Mutations of a minibinder against a bacterial DUF4186 domain-containing protein

A helical phenylalanine lies at the centre of this site on a bacterial DUF4186 domain-containing protein, offering a nonpolar ring among several basic side chains. All structures here are generated by computation, and every effect on binding is predicted from them rather than measured.

Target sequence: MSELDRLFQRLDASTFRRRFRLGSKERQYCLEKGPEVIDRHAADFIAQRLAAAEPRNDGKQTPMRGHPVFIAQHATATCCRGCLEKWHRIAAHQPLSAQQQRYIVTVIHAWLVKEMNR

Starting binder sequence: SIREEAEAAIRGLQPDPTMAMEALMDVISKIKAMGPDKAGEKAELKAMVREFLALLRENFPDHYEEVLGNDPDPLQ

A model of the two together, with the target as the first chain:
Amino acid sequence: MSELDRLFQRLDASTFRRRFRLGSKERQYCLEKGPEVIDRHAADFIAQRLAAAEPRNDGKQTPMRGHPVFIAQHATATCCRGCLEKWHRIAAHQPLSAQQQRYIVTVIHAWLVKEMNR
Amino acid sequence: SIREEAEAAIRGLQPDPTMAMEALMDVISKIKAMGPDKAGEKAELKAMVREFLALLRENFPDHYEEVLGNDPDPLQ
């Protein structure tokens, strides 16, 4: 079992994290843009909103709805630095490395693929 | 304890409503699993969680609506 599969099992055990789903508007957006554009959006959001050691408005910076990446971030606990620390063992109060940012995008991508195939 | 978890979730609401809500939903699950031998404690904890849900709905309506908007009573 991969490390990512183990993570998704832990997330599925969380009453809060397991409730997040893509709605029809988010599904349509994913279909219109395609996976490469969505991954680019995810990378941009992570770099702009989360990567700093002390992100602006941490804990409140990821909207609850709108972009499918935002939904995925809440579902995968990649939505704030506290969530990244608890669920992904990525230390708060340090900038995210490029490798950490790629990992976060990989997690978001994997959840979106699973959700689109539901 | 379940009470301590609930109190910590309440304290965490303003700085990180997402993590606070995650913690609260864990507390709700634990409360619902409490047996009849703890009915008094269960009732007290339900009252505390209902106050927290009211604060969440008032101060973070998007969080409340997205997760609990279709649940008429999460403590049922």
């Amino acid at each position: 079992m991969s490390e990512l599969d183990r993570l998704f099992q832990r997330l599925d055990a969380s009453t809060f994290r397991r409730r997040f789903r893509l709605g029809s508007k988010e599904r349509q957006y994913c279909l219109e843009k395609g996976p490469e554009v969505i991954d680019r959006h995810a990378a941009d959001f992570i770099a702009q909103r989360l990567a700093a050691a002390e992100p602006r408005n941490d804990g409140k910076q990821t909207p609850m709805r709108g972009h499918p990446v935002f939904i995925a971030q809440h579902a995968t606990a990649t939505c704030c630095r506290g969530c990244l620390e608890k669920w992904h063992r990525i230390a708060a109060h340090q900038p995210l490395s490029a490798q950490q940012q790629r990992y976060i995008v990989t997690v978001i991508h994997a959840w979106l693929v699973k959700e689109m195939n539901r | 304890s379940i009470r301590e978890e609930a109190e910590a979730a309440i304290r965490g609401l303003q700085p990180d409503p997402t993590m606070a809500m995650e913690a609260l939903m864990d507390v709700i699950s634990k409360i619902k699993a409490m047996g009849p031998d703890k009915a008094g404690e269960k009732a007290e904890l339900k009252a505390m969680v209902r106050e927290f849900l009211a604060l969440l709905r008032e101060n973070f309506p998007d969080h409340y609506e997205e997760v609990l908007g279709n649940d008429p009573d999460p403590l049922q």

That central residue, target Phe16, is surrounded by Thr18, Met21, Glu22 and Met25 from the binder's second helix and Val67 from its fourth. The fourth helix also covers target Met64, while a binder loop runs past target Gly59 and Lys60. Each candidate is made from, and compared with, the best design so far, called the template.

The first candidate combines P15E in the loop with V67A in the fourth helix and is a poorer predicted binder. Ala67 keeps the contact with target Phe16 and the backbone hydrogen bond to Arg19, while position 15 only grazes the target either way. Alanine may cover the ring less fully, but the two mutations are not separated.

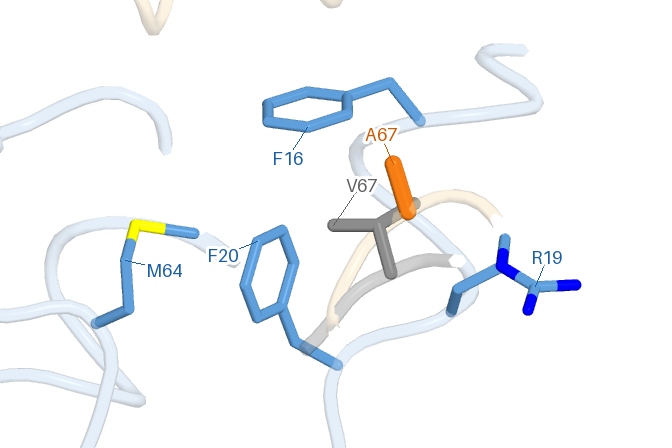
V67A, with the old side chain gray, the new one orange, and target Phe16, Arg19, Phe20 and Met64 blue. Only one of the repeated predictions is pictured each time, with dashes for its possible hydrogen bonds; only those that persist from model to model count as bonds in the text.

With D16F, the modelled interaction gets much weaker. Binder Asp16 rests against target Gly59, whereas the mutant cannot be placed reliably on the target. A bulky ring may not fit where these two loops meet.

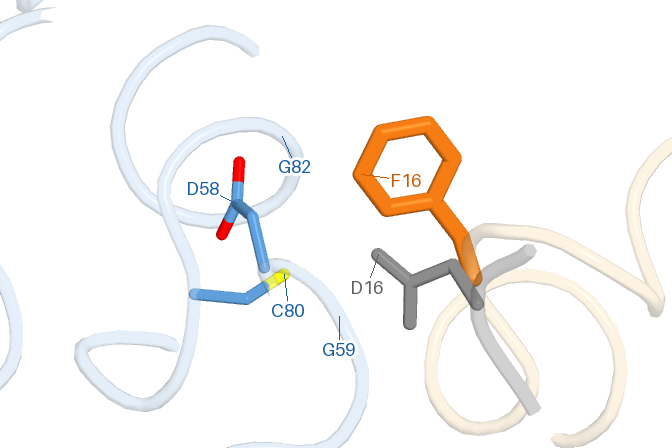
D16F beside target Asp58, Gly59, Cys80 and Gly82.

M25F, in the second helix, is predicted to be helpful and enters the template. The methionine touches target Thr15, Phe16 and Arg19, and the phenylalanine keeps only the latter two. A rigid ring probably fits better against the target's own ring and the long arginine side chain.

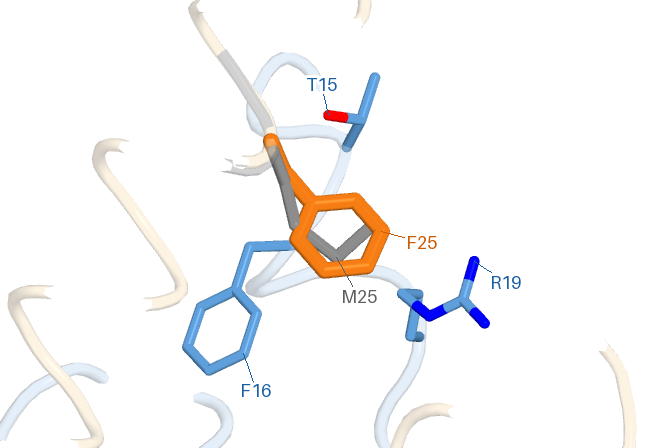
M25F beside target Thr15, Phe16 and Arg19.

Pairing P17N in the second helix with E66L in the fourth gives a far poorer predicted binder. Leu66 reaches target Phe20 but gives up a salt bridge to Arg65, and binder Val67 loses its backbone hydrogen bond to target Arg19. Contacts around the loop also rearrange, perhaps because proline no longer stiffens the helix start. Either mutation could be responsible.

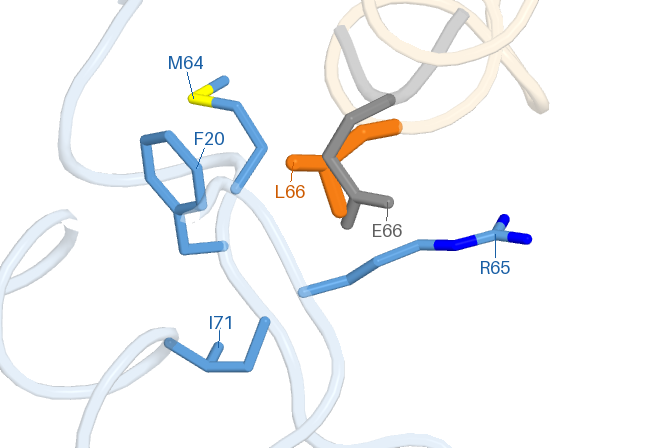
E66L with target Phe20, Met64, Arg65 and Ile71.

H63W, in the fourth helix, is predicted to be very harmful. Tryptophan lies against target Met64 as histidine does, but binder Asp16 loses target Gly59 and binder Met19 loses target Cys80, while contacts form with target Thr15 and Lys86. The larger ring may shift the binder across the site.

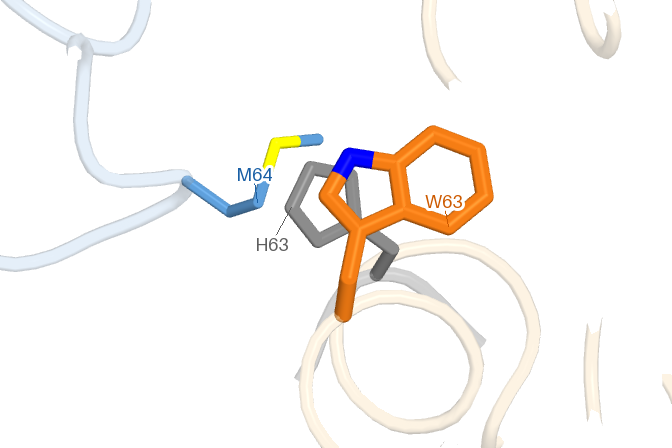
H63W next to target Met64.

The modelled interaction gets weaker when D16R and M21F are made together. Binder Arg16 adds target Asp58 to the Gly59 contact, and Phe21 stays on target Phe16, but binder Gln14 loses its backbone hydrogen bond to target Lys60. Added bulk at either position may unsettle the loop.

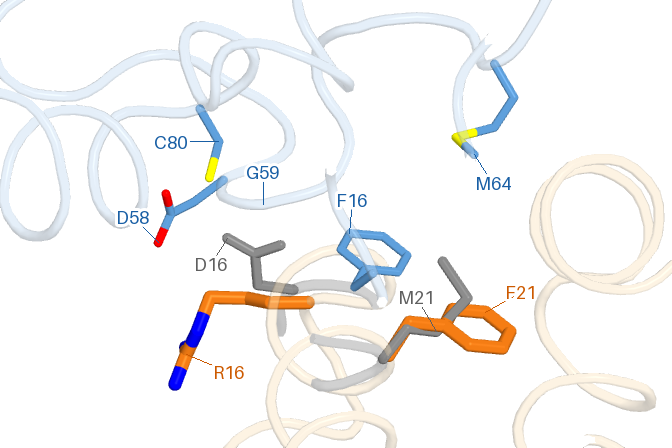
D16R and M21F with target Phe16, Asp58, Gly59, Met64 and Cys80.

V67P yields a poorer predicted binder. Proline preserves the backbone hydrogen bond to target Arg19 but leaves Phe16 and Phe20 for Met64, which suggests that covering the aromatic pair matters.

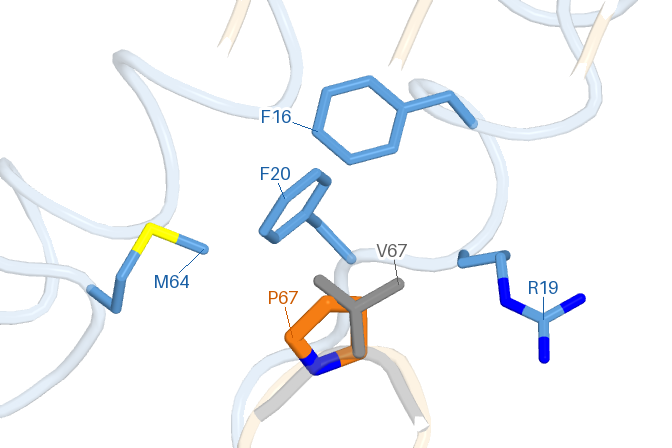
V67P among target Phe16, Arg19, Phe20 and Met64.

T18I, early in the second helix, makes the modelled interaction stronger and joins M25F in the template. Both side chains touch target Phe16 and His74, with isoleucine exchanging Cys79 for Met64. It keeps threonine's branched shape without the hydroxyl, which likely suits these largely nonpolar neighbours.

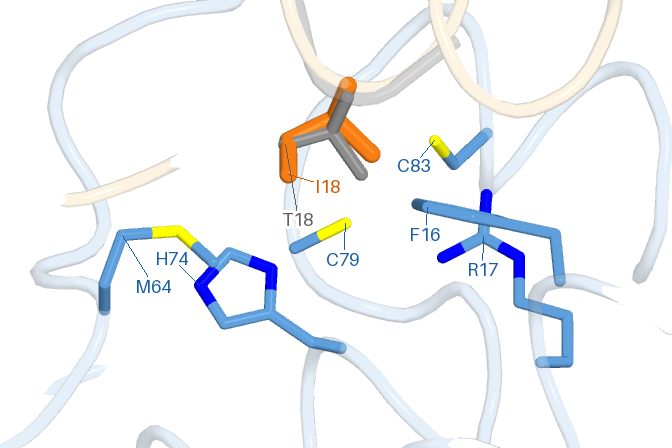
T18I with target Phe16, Met64, His74 and Cys79.

E22R is predicted to be severely harmful. From the second helix, Glu22 forms salt bridges with target Arg17 and Lys86, hydrogen-bonds to Trp87, and lies against Phe16 and Trp87. With arginine, no dependable bound arrangement emerges, plausibly because a positive charge now faces basic residues.

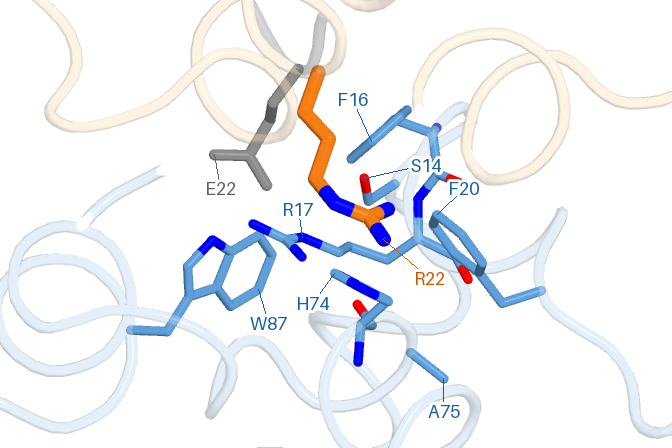
E22R laid onto the earlier design's pose, near target Phe16, Arg17 and Trp87.

The loop mutation P15Y is predicted to be harmless but brings no gain, so it is not kept. Tyrosine, like proline, only skims target Asp58, Gly59 and Lys60, as expected for a peripheral position.

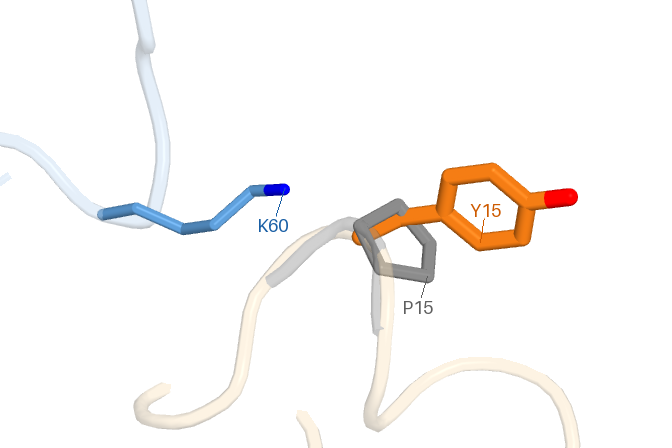
P15Y near target Lys60.

V67Y leaves the modelled interaction about the same, and the template keeps valine. Tyrosine still covers target Phe16 and Phe20 and adds a hydrogen bond to the Phe16 backbone. It also leans on target Arg19, which binder Phe25 and Asp71 cease to rest against, so gains and losses may cancel.

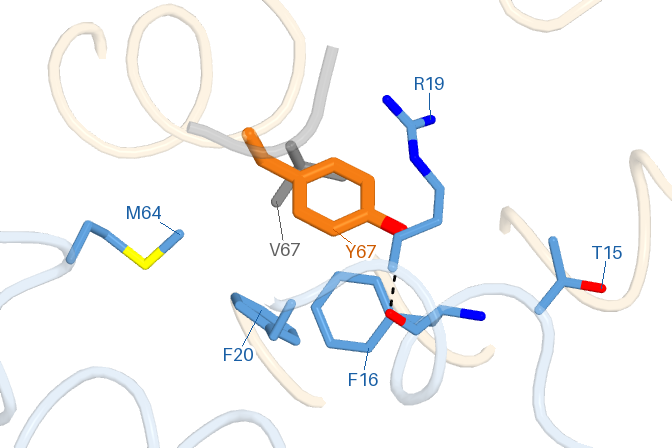
V67Y with target Thr15, Phe16, Arg19, Phe20 and Met64.

The H63I candidate is a comparable predicted binder and is not carried forward. Isoleucine maintains the contact with target Met64. Taken with the tryptophan result, this suggests that size matters more here than the histidine ring itself.

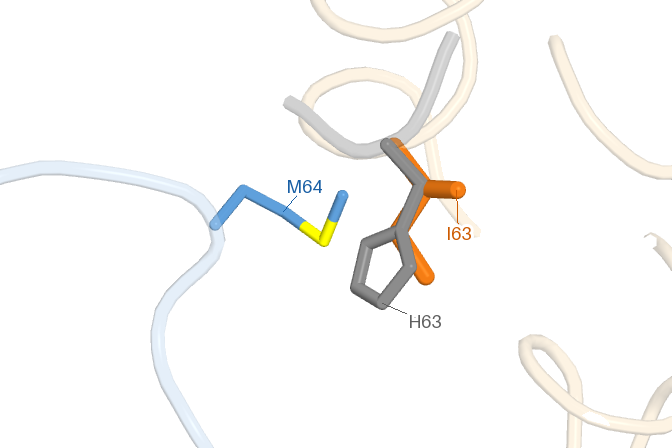
H63I next to target Met64.

Together, E66T and D71W make little difference to predicted binding, and the template stands. Thr66 remains on target Met64. In the loop after the fourth helix, Trp71 touches target Arg19 without aspartate's salt bridge, a loss that a new hydrogen bond from binder Asn70 to that arginine may offset.

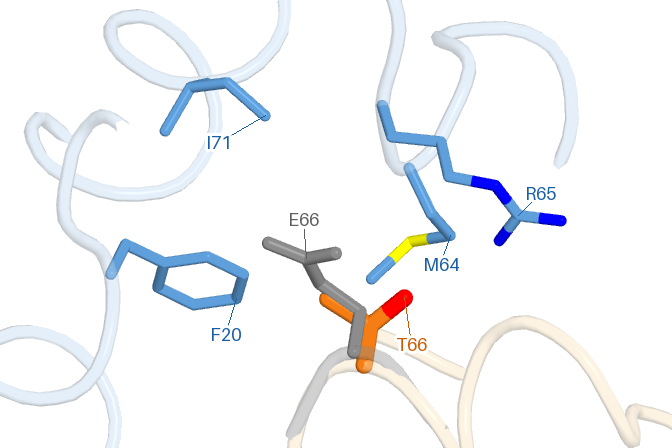
E66T with target Phe20, Met64, Arg65 and Ile71.

The candidate carrying M19F and E22Y is a much poorer predicted binder. In the template, Met19 sits against target Cys80, Gly82 and Cys83, and Glu22 holds its salt bridges. The mutant's placement is too uncertain to assign contacts. Loss of the charge may be enough to explain this, leaving the effect of M19F unknown.

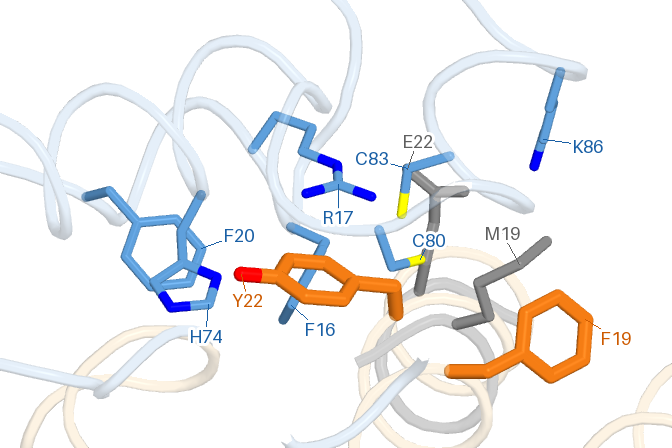
E22Y and M19F laid onto the earlier design's pose, near target Phe16, Arg17, Cys80, Cys83 and Lys86.

With E22M alone, the modelled interaction gets far weaker, and no trustworthy complex results. Methionine is roughly as long as glutamate but cannot form salt bridges with target Arg17 and Lys86, so filling the space appears insufficient.

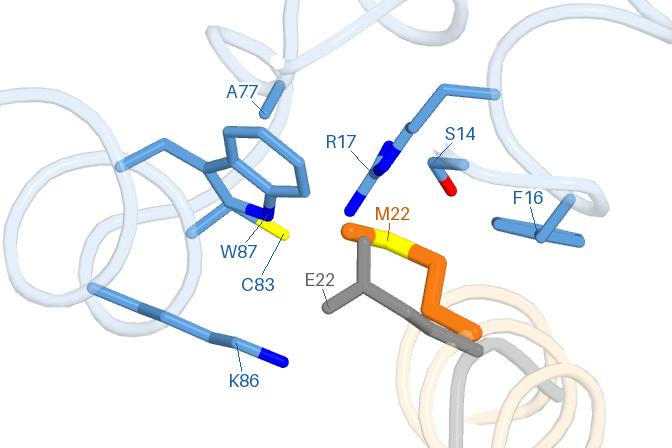
E22M laid onto the earlier design's pose, near target Phe16, Arg17, Lys86 and Trp87.

F25Q is predicted to do great harm. It removes the ring lying against target Phe16 and Arg19, and the binder's position becomes uncertain. Since methionine and phenylalanine both support a complex, glutamine is probably too polar for this spot.

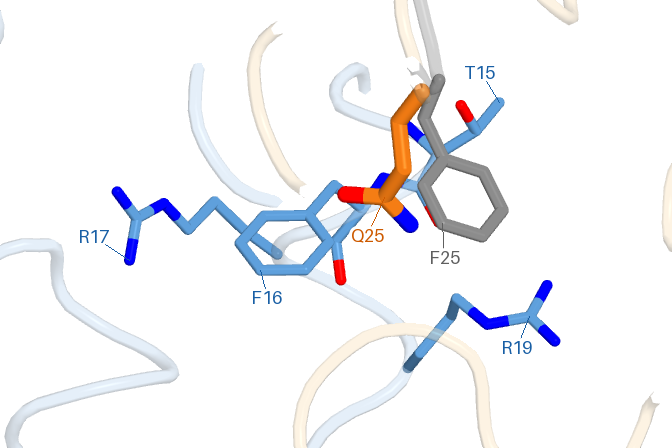
F25Q laid onto the earlier design's pose, near target Thr15, Phe16, Arg17 and Arg19.

Combining E22V with H63L produces a far poorer predicted binder, with no well-defined bound orientation. Valine cannot reproduce glutamate's polar bonds to target Arg17, Lys86 and Trp87. That is the likelier cause, because position 63 tolerates the leucine-like isoleucine against target Met64.

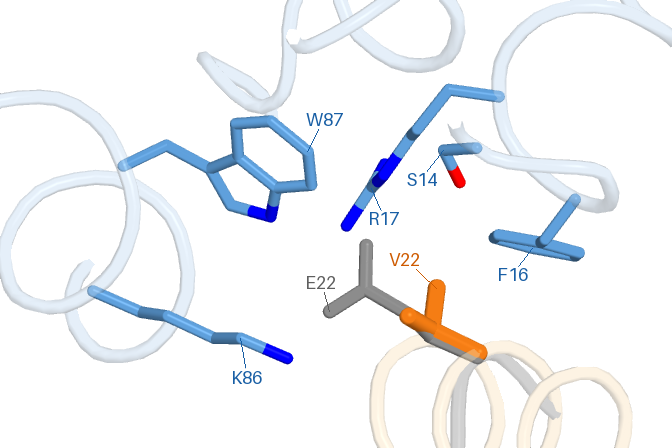
E22V laid onto the earlier design's pose, near target Phe16, Arg17, Lys86 and Trp87.

With D16N and E66A, the modelled interaction gets stronger, and both mutations are kept. Asn16 still meets target Gly59 and Ala66 still meets target Met64, so the contacts do not explain the gain. Removing a negative charge near target Asp58 may help, but neither mutation is tested alone.

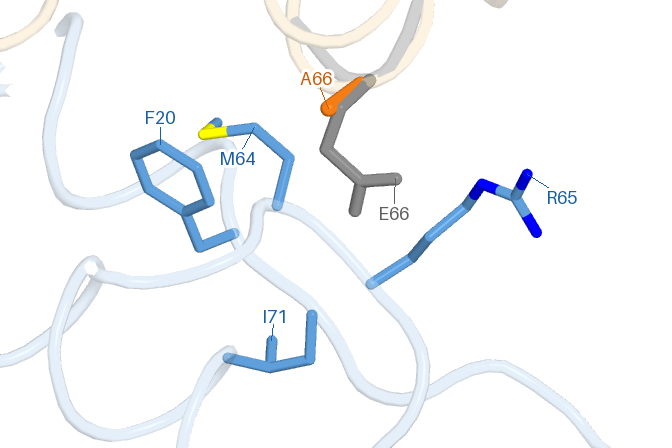
E66A with target Phe20, Met64, Arg65 and Ile71.

The best design of the series carries D16N, T18I, M25F and E66A. It is a far better predicted binder than the start, and its interface is modelled with confidence.

Final binder sequence: SIREEAEAAIRGLQPNPIMAMEALFDVISKIKAMGPDKAGEKAELKAMVREFLALLRENFPDHYEAVLGNDPDPLQ

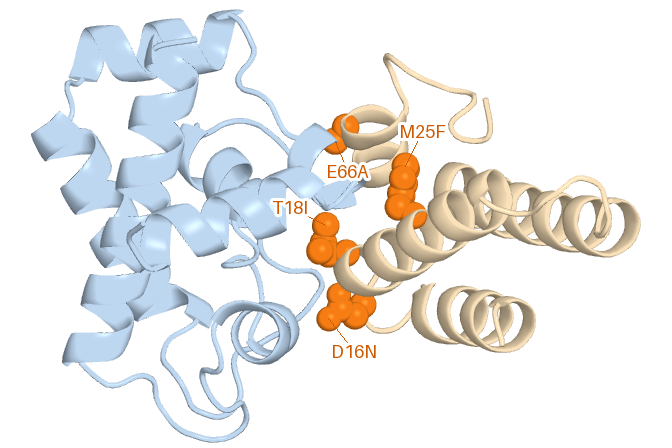
The whole final complex, with the target pale blue, the binder pale orange, and side chains that differ from the start as orange spheres.

The predictions favor a binder that surrounds target Phe16 with nonpolar side chains and supplies an acid for the basic residues beside it. Binder Glu22 is that acid, linking target Arg17, Lys86 and Trp87, and every candidate lacking it fares far worse. Around it, the preferred binder residues are isoleucine at 18, phenylalanine at 25, and valine or tyrosine at 67 to cover target Phe16 and Phe20. Binder Met19 and Met21 extend the nonpolar surface, though neither is varied alone.

At the edges, the predictions favor modest side chains on the binder: histidine or isoleucine at 63, and asparagine at 16 together with alanine at 66. They argue against removing or reversing the charge at 22, and against a polar amide at 25, proline at 67, phenylalanine at 16 or tryptophan at 63.